# Reading a minibinder interface, mutation by mutation

The target is a DUF7344 domain-containing protein from Halobacteria, possibly a single domain of it. Its binding site combines helices and loops, and the binder is a 74-residue minibinder.

Target sequence: MQSRQPGGPGEVVERWDRVFAALSAEPRRQIVTELMDVAPGEAVSLPEAGTNPALETEPERLQTQLHHHHLPVLADAGLVQWERDPFRAYRGRDFEEVTIVLESLYANVDAMPDRLVRGCRRLEREREQERDDDGGSSGYGVKG

Starting binder: SNLTREELKERIRELIIEIAERIGDVVNPKKFEEFLQSGEYDKFVDFLANLYEKHGSEFTVEIHIYALFYFHLP

Computed backbone of the complex, before any changes:
């Protein structure tokens, strides 16, 4: 007898796929990270919470990408809720699952091979803080 | 069971392949092959073995394997 109900063993595996797919783009990781940094129930402003200054994306372009792609992906995964007027995001009902994943990654960031850290702004920042290092690698870039 | 460090690493290599096969359409096969042939693969396996020894479970190891595939090898 195969169960596909939420919370069953097979559904847990499919849930992790959805969580990691949701976290596979830098703007989505930025929004989730900003939501982790505020109290539960508090909103983060968009597009600012999805901004990566290293990429220099214009706010209007980012706003379009968030509205039509990134926020729907996050919402479908249950990780955020969002609204347009005002344009902002909140934690979704399943947000705790992403905190478990990201906190596990952050806790081990000092030992991570460099390839796994590059291109993920929050992981680079966490490693620099742990190493108490200039962290001045030039050439940091993200290619989507 | 009682695994030596080398047995643990071998189990981790098997787990990496098992997860790659499970999520197949996410993994870019050329990037994965290049990774497997690189010195970064051995460093990653060693890092995962250290995670397992620290946390005592495959859960944390799996999180990092998924992160490799979805964040860095799509």
């Amino acid at each position: 007898m195969q169960s596909r109900q939420p919370g069953g063993p097979g559904e847990v595996v499919e849930r992790w796929d959805r969580v990691f797919a949701a976290l596979s783009a830098e703007p989505r990781r930025q929004i989730v990270t900003e939501l982790m940094d505020v109290a539960p129930g508090e909103a983060v402003s968009l597009p600012e919470a999805g901004t990566n200054p290293a990429l220099e994306t214009e706010p209007e372009r980012l706003q379009t990408q968030l509205h039509h792609h990134h926020l729907p992906v996050l919402a479908d995964a249950g990780l955020v809720q969002w609204e347009r007027d005002p344009f902002r995001a909140y934690r979704g009902r399943d947000f705790e699952e992403v905190t478990i994943v990201l906190e596990s990654l952050y806790a081990n960031v000092d030992a991570m091979p460099d390839r796994l850290v590059r291109g993920c702004r929050r992981l680079e920042r966490e490693r620099e803080q742990e190493r108490d290092d200039d962290g001045g690698s030039s050439g940091y870039g993200v290619k989507g | 069971s009682n695994l030596t460090r080398e047995e643990l690493k071998e189990r981790i290599r098997e787990l990496i392949i098992e997860i790659a096969e499970r999520i197949g359409d996410v993994v870019n096969p050329k990037k994965f092959e290049e990774f497997l042939q690189s010195g970064e693969y051995d460093k990653f396996v060693d890092f995962l073995a250290n995670l397992y020894e620290k946390h005592g479970s495959e859960f944390t190891v799996e999180i990092h394997i998924y992160a490799l595939f979805y964040f860095h090898l799509p």

Each step mutates the baseline, the best design so far. Mutated residues belong to the binder, and the residues they contact belong to the target. Every structure, and every gain, loss or tie, is a computational estimate rather than a measurement.

## 1. P74→Q

P74, at the binder's C-terminus, has no lasting target contact. What this mutation does to predicted binding is improve it. Q74 only grazes S24, and the binder's I63 loses the target's V101, so the contacts hardly explain the gain. This variant becomes the baseline.

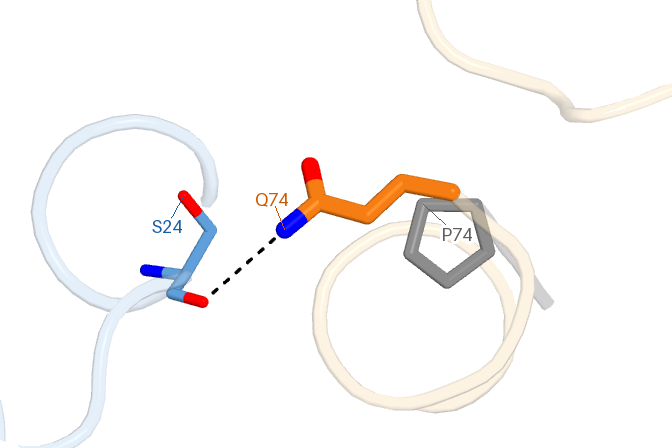
P74→Q near target S24, with the old side chain gray, the new one orange and target residues blue. Only one of the repeated predictions is pictured each time, with dashes for its possible hydrogen bonds; only those that persist from model to model count as bonds in the text.

## 2. H64→Y + Y66→R

In helix 4, H64 rests against L105 and N108, and Y66 against V13, W16 and F20. The predicted verdict is an equivalent binder. Y64 adds hydrogen bonds to N108 and the backbone of S104 and L105, while R66 forms a salt bridge with D17. These gains may merely offset lost aromatic packing. The baseline stays.

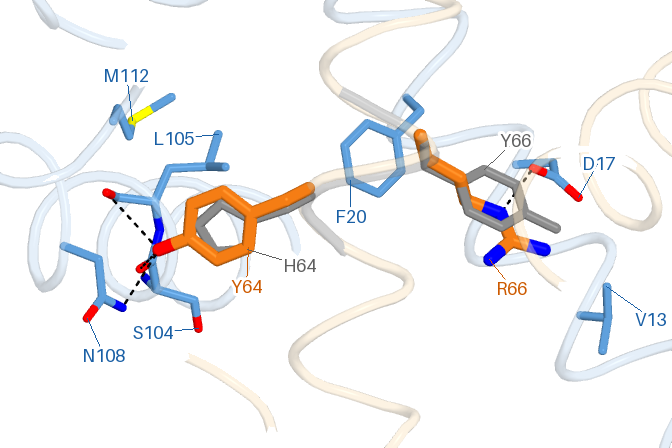
H64→Y + Y66→R with target D17, F20, S104, L105 and N108.

## 3. F47→Y + K54→E

In helix 3, F47 lies against A111, M112 and P113, and K54 brushes N108. The resulting binder is predicted to be looser than the baseline. It cannot be placed reliably. A hydroxyl may suit that nonpolar patch poorly, though the charge reversal could also be responsible.

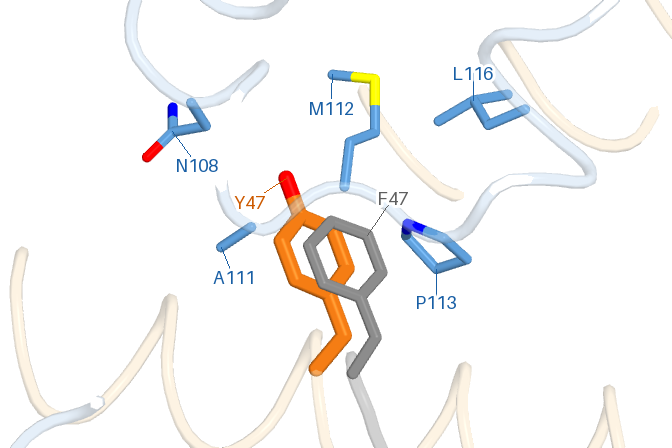
F47→Y beside target A111, M112 and P113.

## 4. I63→F + L68→F

In helix 4, I63 contacts W16, S104 and L105, and L68 contacts L116. These mutations reduce predicted binding sharply. No dependable pose emerges; perhaps the added rings crowd the helix's contact face.

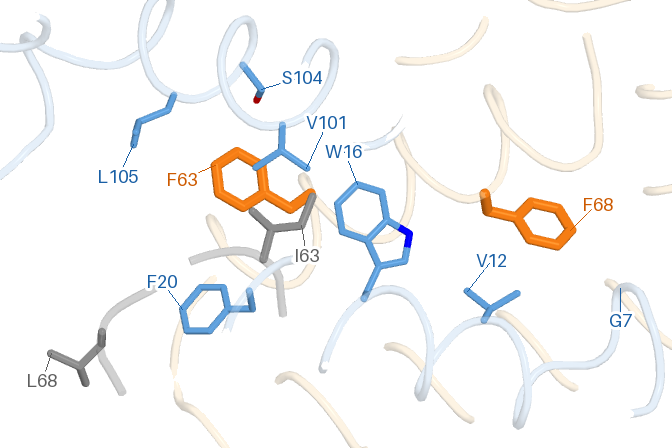
I63→F + L68→F with target W16, F20, S104 and L105.

## 5. F59→E + Y66→R

F59, in helix 4, touches V12, while Y66 covers V13, W16 and F20. The predicted verdict is a greatly improved binder. E59 forms a salt bridge with R15 and lies against W16. R66 pairs with D17 while still contacting W16 and F20.

Charge complementarity is the likely reason, with the side chains' carbon stems preserving some packing. Y66→R also appeared in the tie of step 2, so it may not suffice alone. Both mutations enter the baseline.

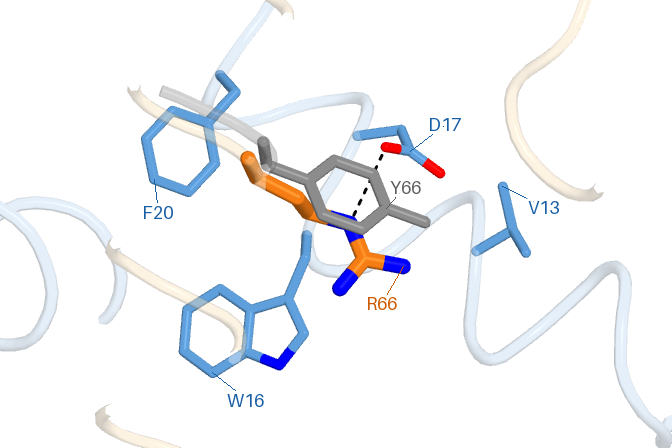
Y66→R among target V13, W16, D17 and F20.

## 6. R22→Q + I23→K

In helix 1, R22 leans on V13 and I23 skims D17. This variant is expected to bind far more loosely than the baseline. Its placement is uncertain. Since I23 contributes little direct contact, one possibility is that lysine disturbs the binder's own packing.

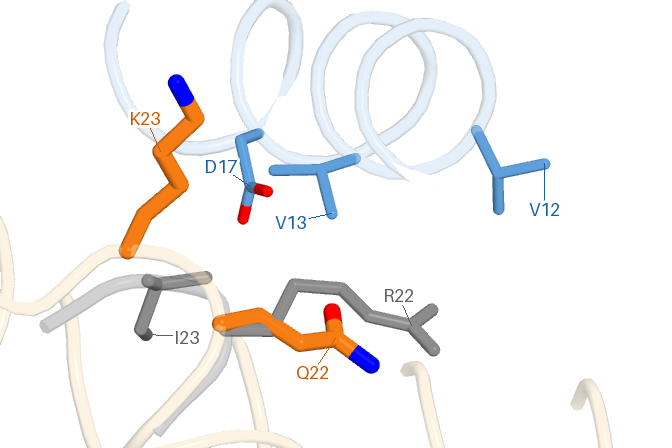
R22→Q + I23→K, laid onto the earlier pose, near target V12, V13 and D17.

## 7. K54→S + L68→V

K54 now hydrogen-bonds to N108, and L68 lightly touches R115 and L116. The effect on predicted binding is a large reduction. S54 has no stable partner, although V68 does contact L116. The lost hydrogen bond may matter, as may valine's weaker preference for helices.

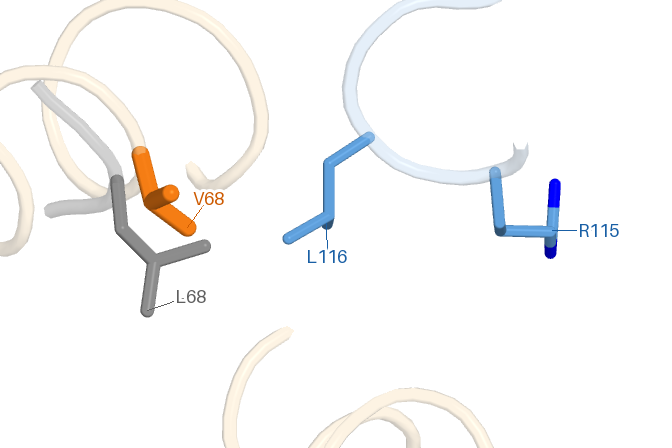
L68→V beside target R115 and L116.

## 8. A67→M + Q74→S

A67, in helix 4, sits against F20 and L105, and Q74 grazes S24. The computed verdict is an equivalent binder. M67 also reaches M112 and L116, while S74 makes no regular contact. Elsewhere, binder I63 loses target V101 and binder F71 loses target C120, so gains and losses may cancel. Neither mutation is kept.

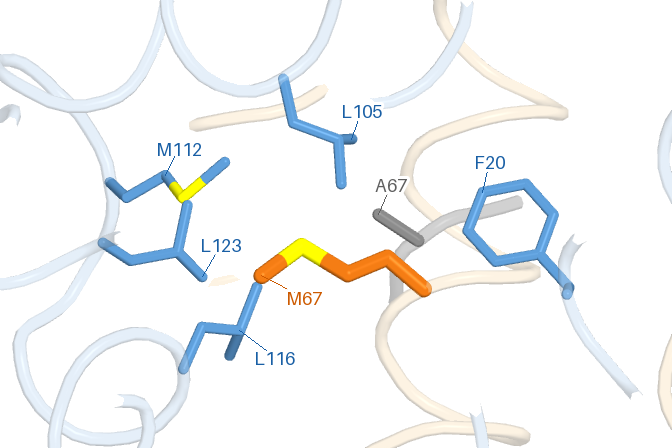
A67→M among target F20, L105, M112 and L116.

## 9. I23→Y + R66→L

I23 skims D17, while R66 pairs with D17 and lies along W16 and F20. The result is predicted to bind much more loosely than the baseline. Y23 hydrogen-bonds to the V13 backbone, and L66 touches V13 and F20. Leucine cannot supply the salt bridge, a plausible cost, and binder Y70 also loses its packing against D17.

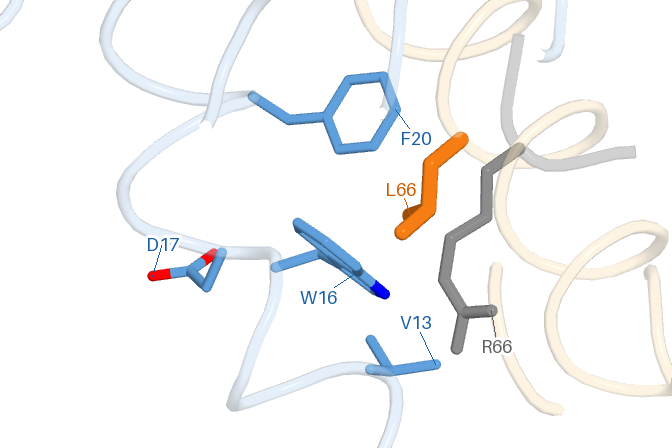
R66→L with target V13, W16, D17 and F20.

## 10. R66→W + F71→V

R66 contacts W16, D17 and F20; F71, further along helix 4, contacts F20, L23 and C120. Together these mutations cut predicted binding steeply. No trustworthy pose is found. Removing the positive charge or shrinking the large hydrophobic side chain could each explain this.

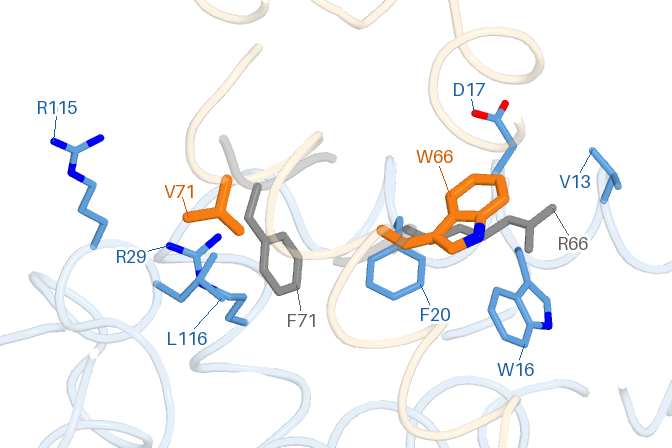
R66→W + F71→V with target W16, D17, F20 and R29.

## 11. E59→K + Y70→V

E59 pairs with R15 and touches W16. Y70, in helix 4, hydrogen-bonds to D17 and covers F20 and A21. The predicted verdict is a severely impaired binder, with no reliable placement. Lysine would presumably repel R15, and valine offers neither tyrosine's ring nor its hydroxyl.

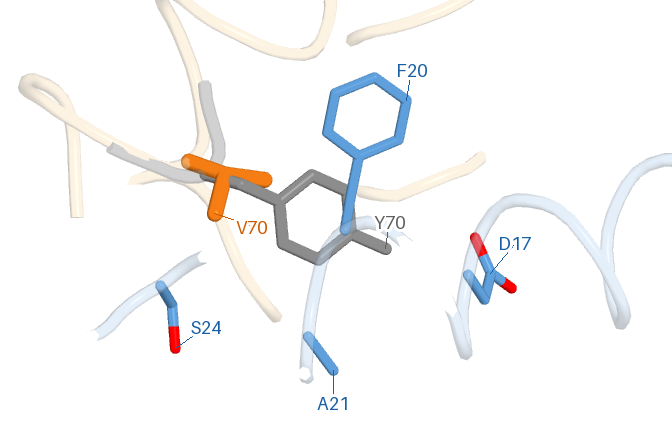
Y70→V near target D17, F20, A21 and S24.

## 12. R22→V + I63→V

R22 leans on V13, and I63 nestles among F20, V101, S104 and L105. The modelled binder is looser than the baseline. V22 loses steady contact, and V63 touches W16, F20 and L105 but no longer V101 or S104. Shorter side chains probably fill these spaces less well.

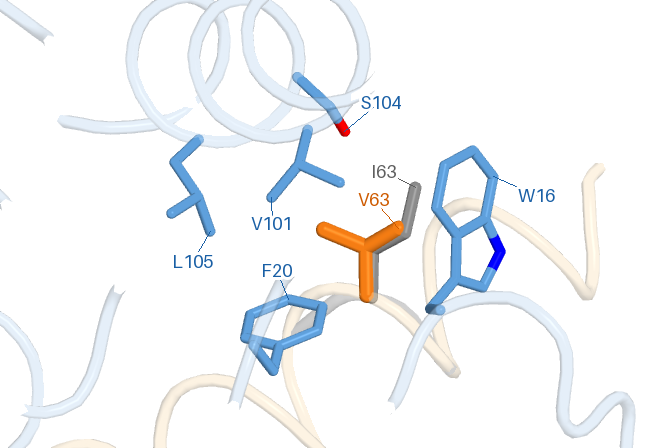
I63→V, with the old binder laid onto the new pose, among target W16, F20, V101 and L105.

## 13. I63→V + Y70→M

I63 contacts F20, V101, S104 and L105, and Y70 contacts D17, F20 and A21. Predicted binding falls greatly, and the pose is unresolved. The milder loss with V63 in step 12 casts suspicion on M70, which cannot replace the hydroxyl's bond to D17, but neither mutation is isolated.

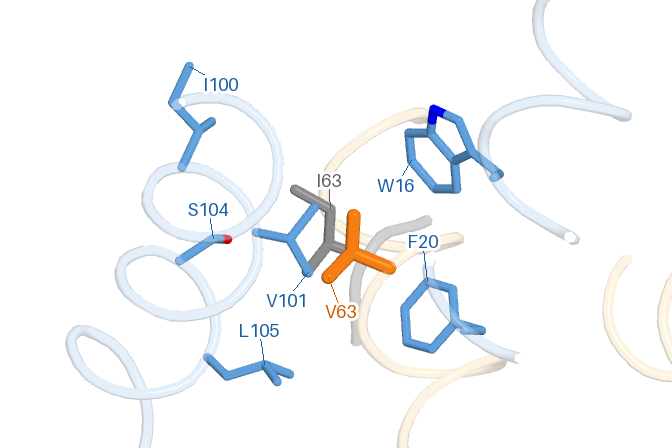
I63→V with target W16, F20, V101 and L105.

## 14. F44→L + F47→Q

In helix 3, F44 brushes P113 and L116, while F47 covers A111, M112 and P113. The computed verdict is a heavily impaired binder, without a credible pose. As in step 3, a polar group at 47 may fit badly; losing F44 might also loosen the binder's core.

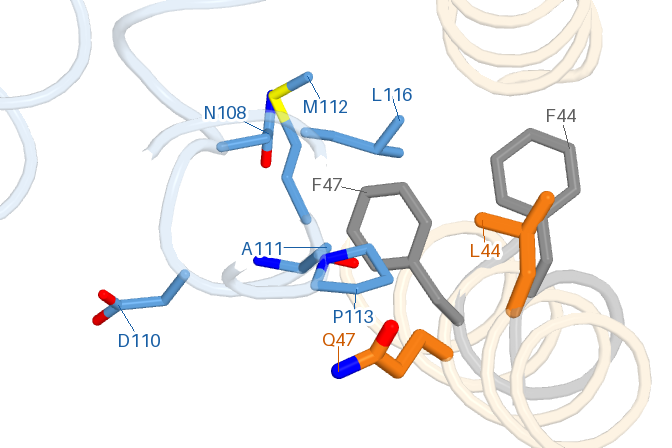
F44→L + F47→Q near target A111, M112, P113 and L116.

## 15. I23→V + L51→Y

I23 skims D17, and L51, in helix 3, rests on N108. This binder is expected to be far looser than the baseline. Its position is uncertain, so the contacts offer no explanation, though tyrosine may be too bulky here.

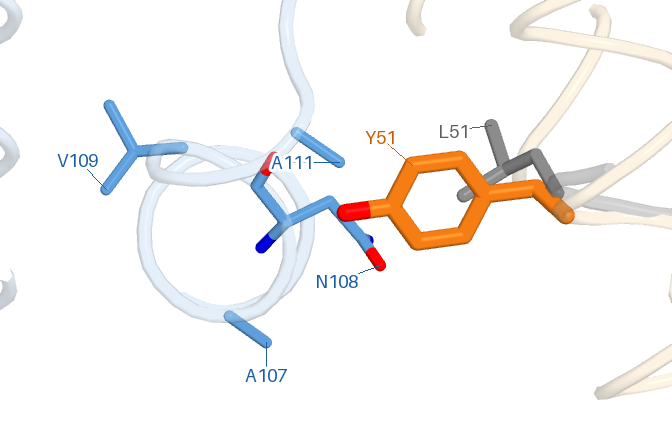
L51→Y, laid onto the earlier pose, near target A107, N108 and A111.

## 16. L51→E + H72→N

L51 rests on N108. H72, in helix 4, touches L116 and hydrogen-bonds to its backbone. The mutations lower predicted binding substantially. Yet E51 hydrogen-bonds to N108, N72 to R115, and binder E40 gains a salt bridge with target R115. These polar contacts may not repay the loss of leucine's hydrophobic surface and of the packing between position 72 and L116.

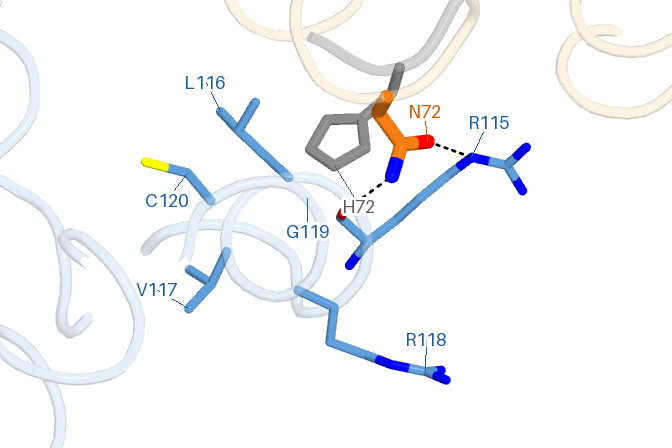
H72→N beside target R115, L116 and R118.

## 17. K43→E + E62→N

K43, in helix 3, grazes P113, and E62, in helix 4, has no consistent partner. The predicted verdict is an improved binder. E43 settles against P113, while N62 hydrogen-bonds to the backbone of E11 and V13 and touches V12 and V13. Binder L3 and L8 now meet target P9, and binder L15 meets target G10.

A neutral amide may hold this acidic target loop better than glutamate can, although E43 could share the credit. Both mutations join the baseline.

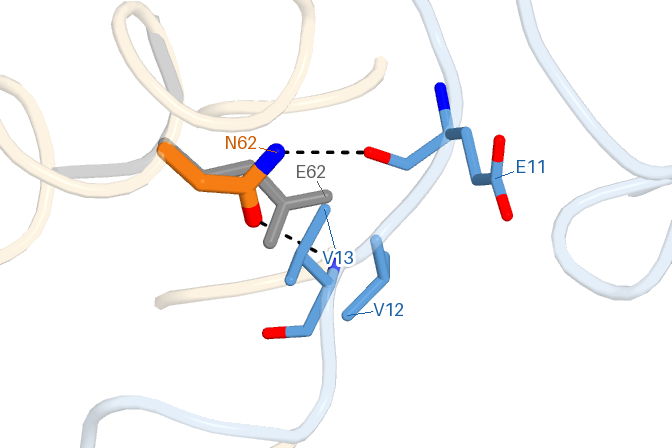
E62→N, with the old binder laid onto the new pose, beside target E11, V12 and V13.

## 18. H72→K

H72 touches L116 and hydrogen-bonds to its backbone. The resulting binder is predicted to be about as tight as the baseline. K72 still lies against L116 but bonds to the R118 backbone instead, apparently an even trade. The baseline keeps H72.

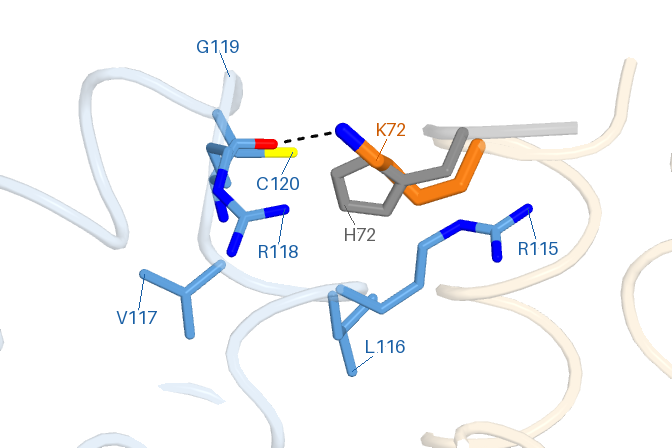
H72→K near target L116, V117 and R118.

## 19. E59→Y + I63→F

E59 pairs with R15 and hydrogen-bonds to W16; I63 contacts W16, F20, V101, S104 and L105. The effect on predicted binding is a reduction. F63 keeps those partners and Y59 touches P9 and W16, but the salt bridge disappears. The pose shifts, and binder L3, L8 and L15 release the target's P9 and G10. The lost charge, the added bulk or both may be responsible.

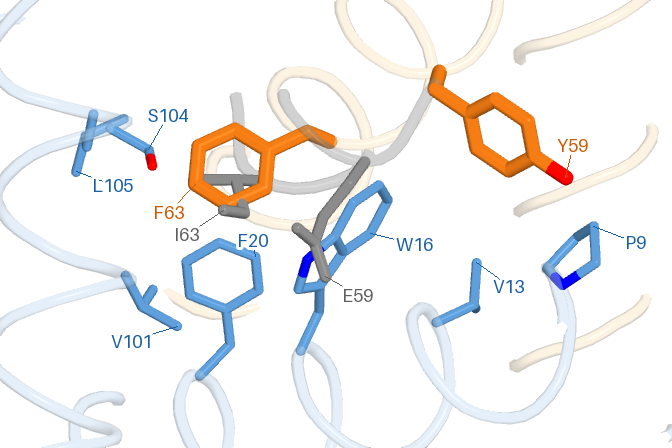
E59→Y + I63→F with target P9, W16, F20 and L105.

## What this target wants

The best design is the baseline from step 17, carrying K43→E + F59→E + E62→N + Y66→R + P74→Q. It is predicted to bind far better than the start, with a confidently modelled interface.

Final binder: SNLTREELKERIRELIIEIAERIGDVVNPKKFEEFLQSGEYDEFVDFLANLYEKHGSEETVNIHIRALFYFHLQ

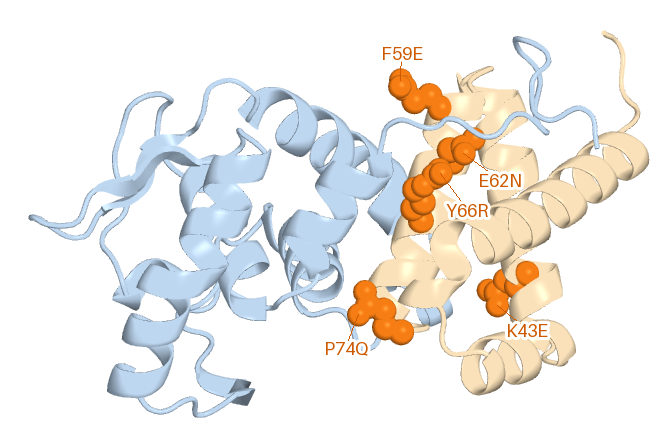
The final complex, with the target pale blue, the binder pale orange and side chains that differ from the start as orange spheres.

The predictions favor a hydrophobic center along binder helix 4. Isoleucine at 63 fits among target W16, F20, V101 and L105, while aromatic rings at 70 and 71 cover target F20. In helix 3, they favor phenylalanine at 47 against target A111, M112 and P113, and leucine at 51 against target N108.

Around that center, they favor matched polar partners: binder E59 for target R15, binder R66 and Y70 for target D17, and binder N62 for the target backbone at E11 and V13. Binder position 72 accepts histidine or lysine, both of which contact target L116.

The predictions discourage removing those salt bridges, resizing binder I63 or L68, replacing I23, or making F47 or L51 polar. Most of these warnings come from paired mutations, so blame for any single position remains tentative. Extra hydrogen bonds alone do not ensure better predicted binding.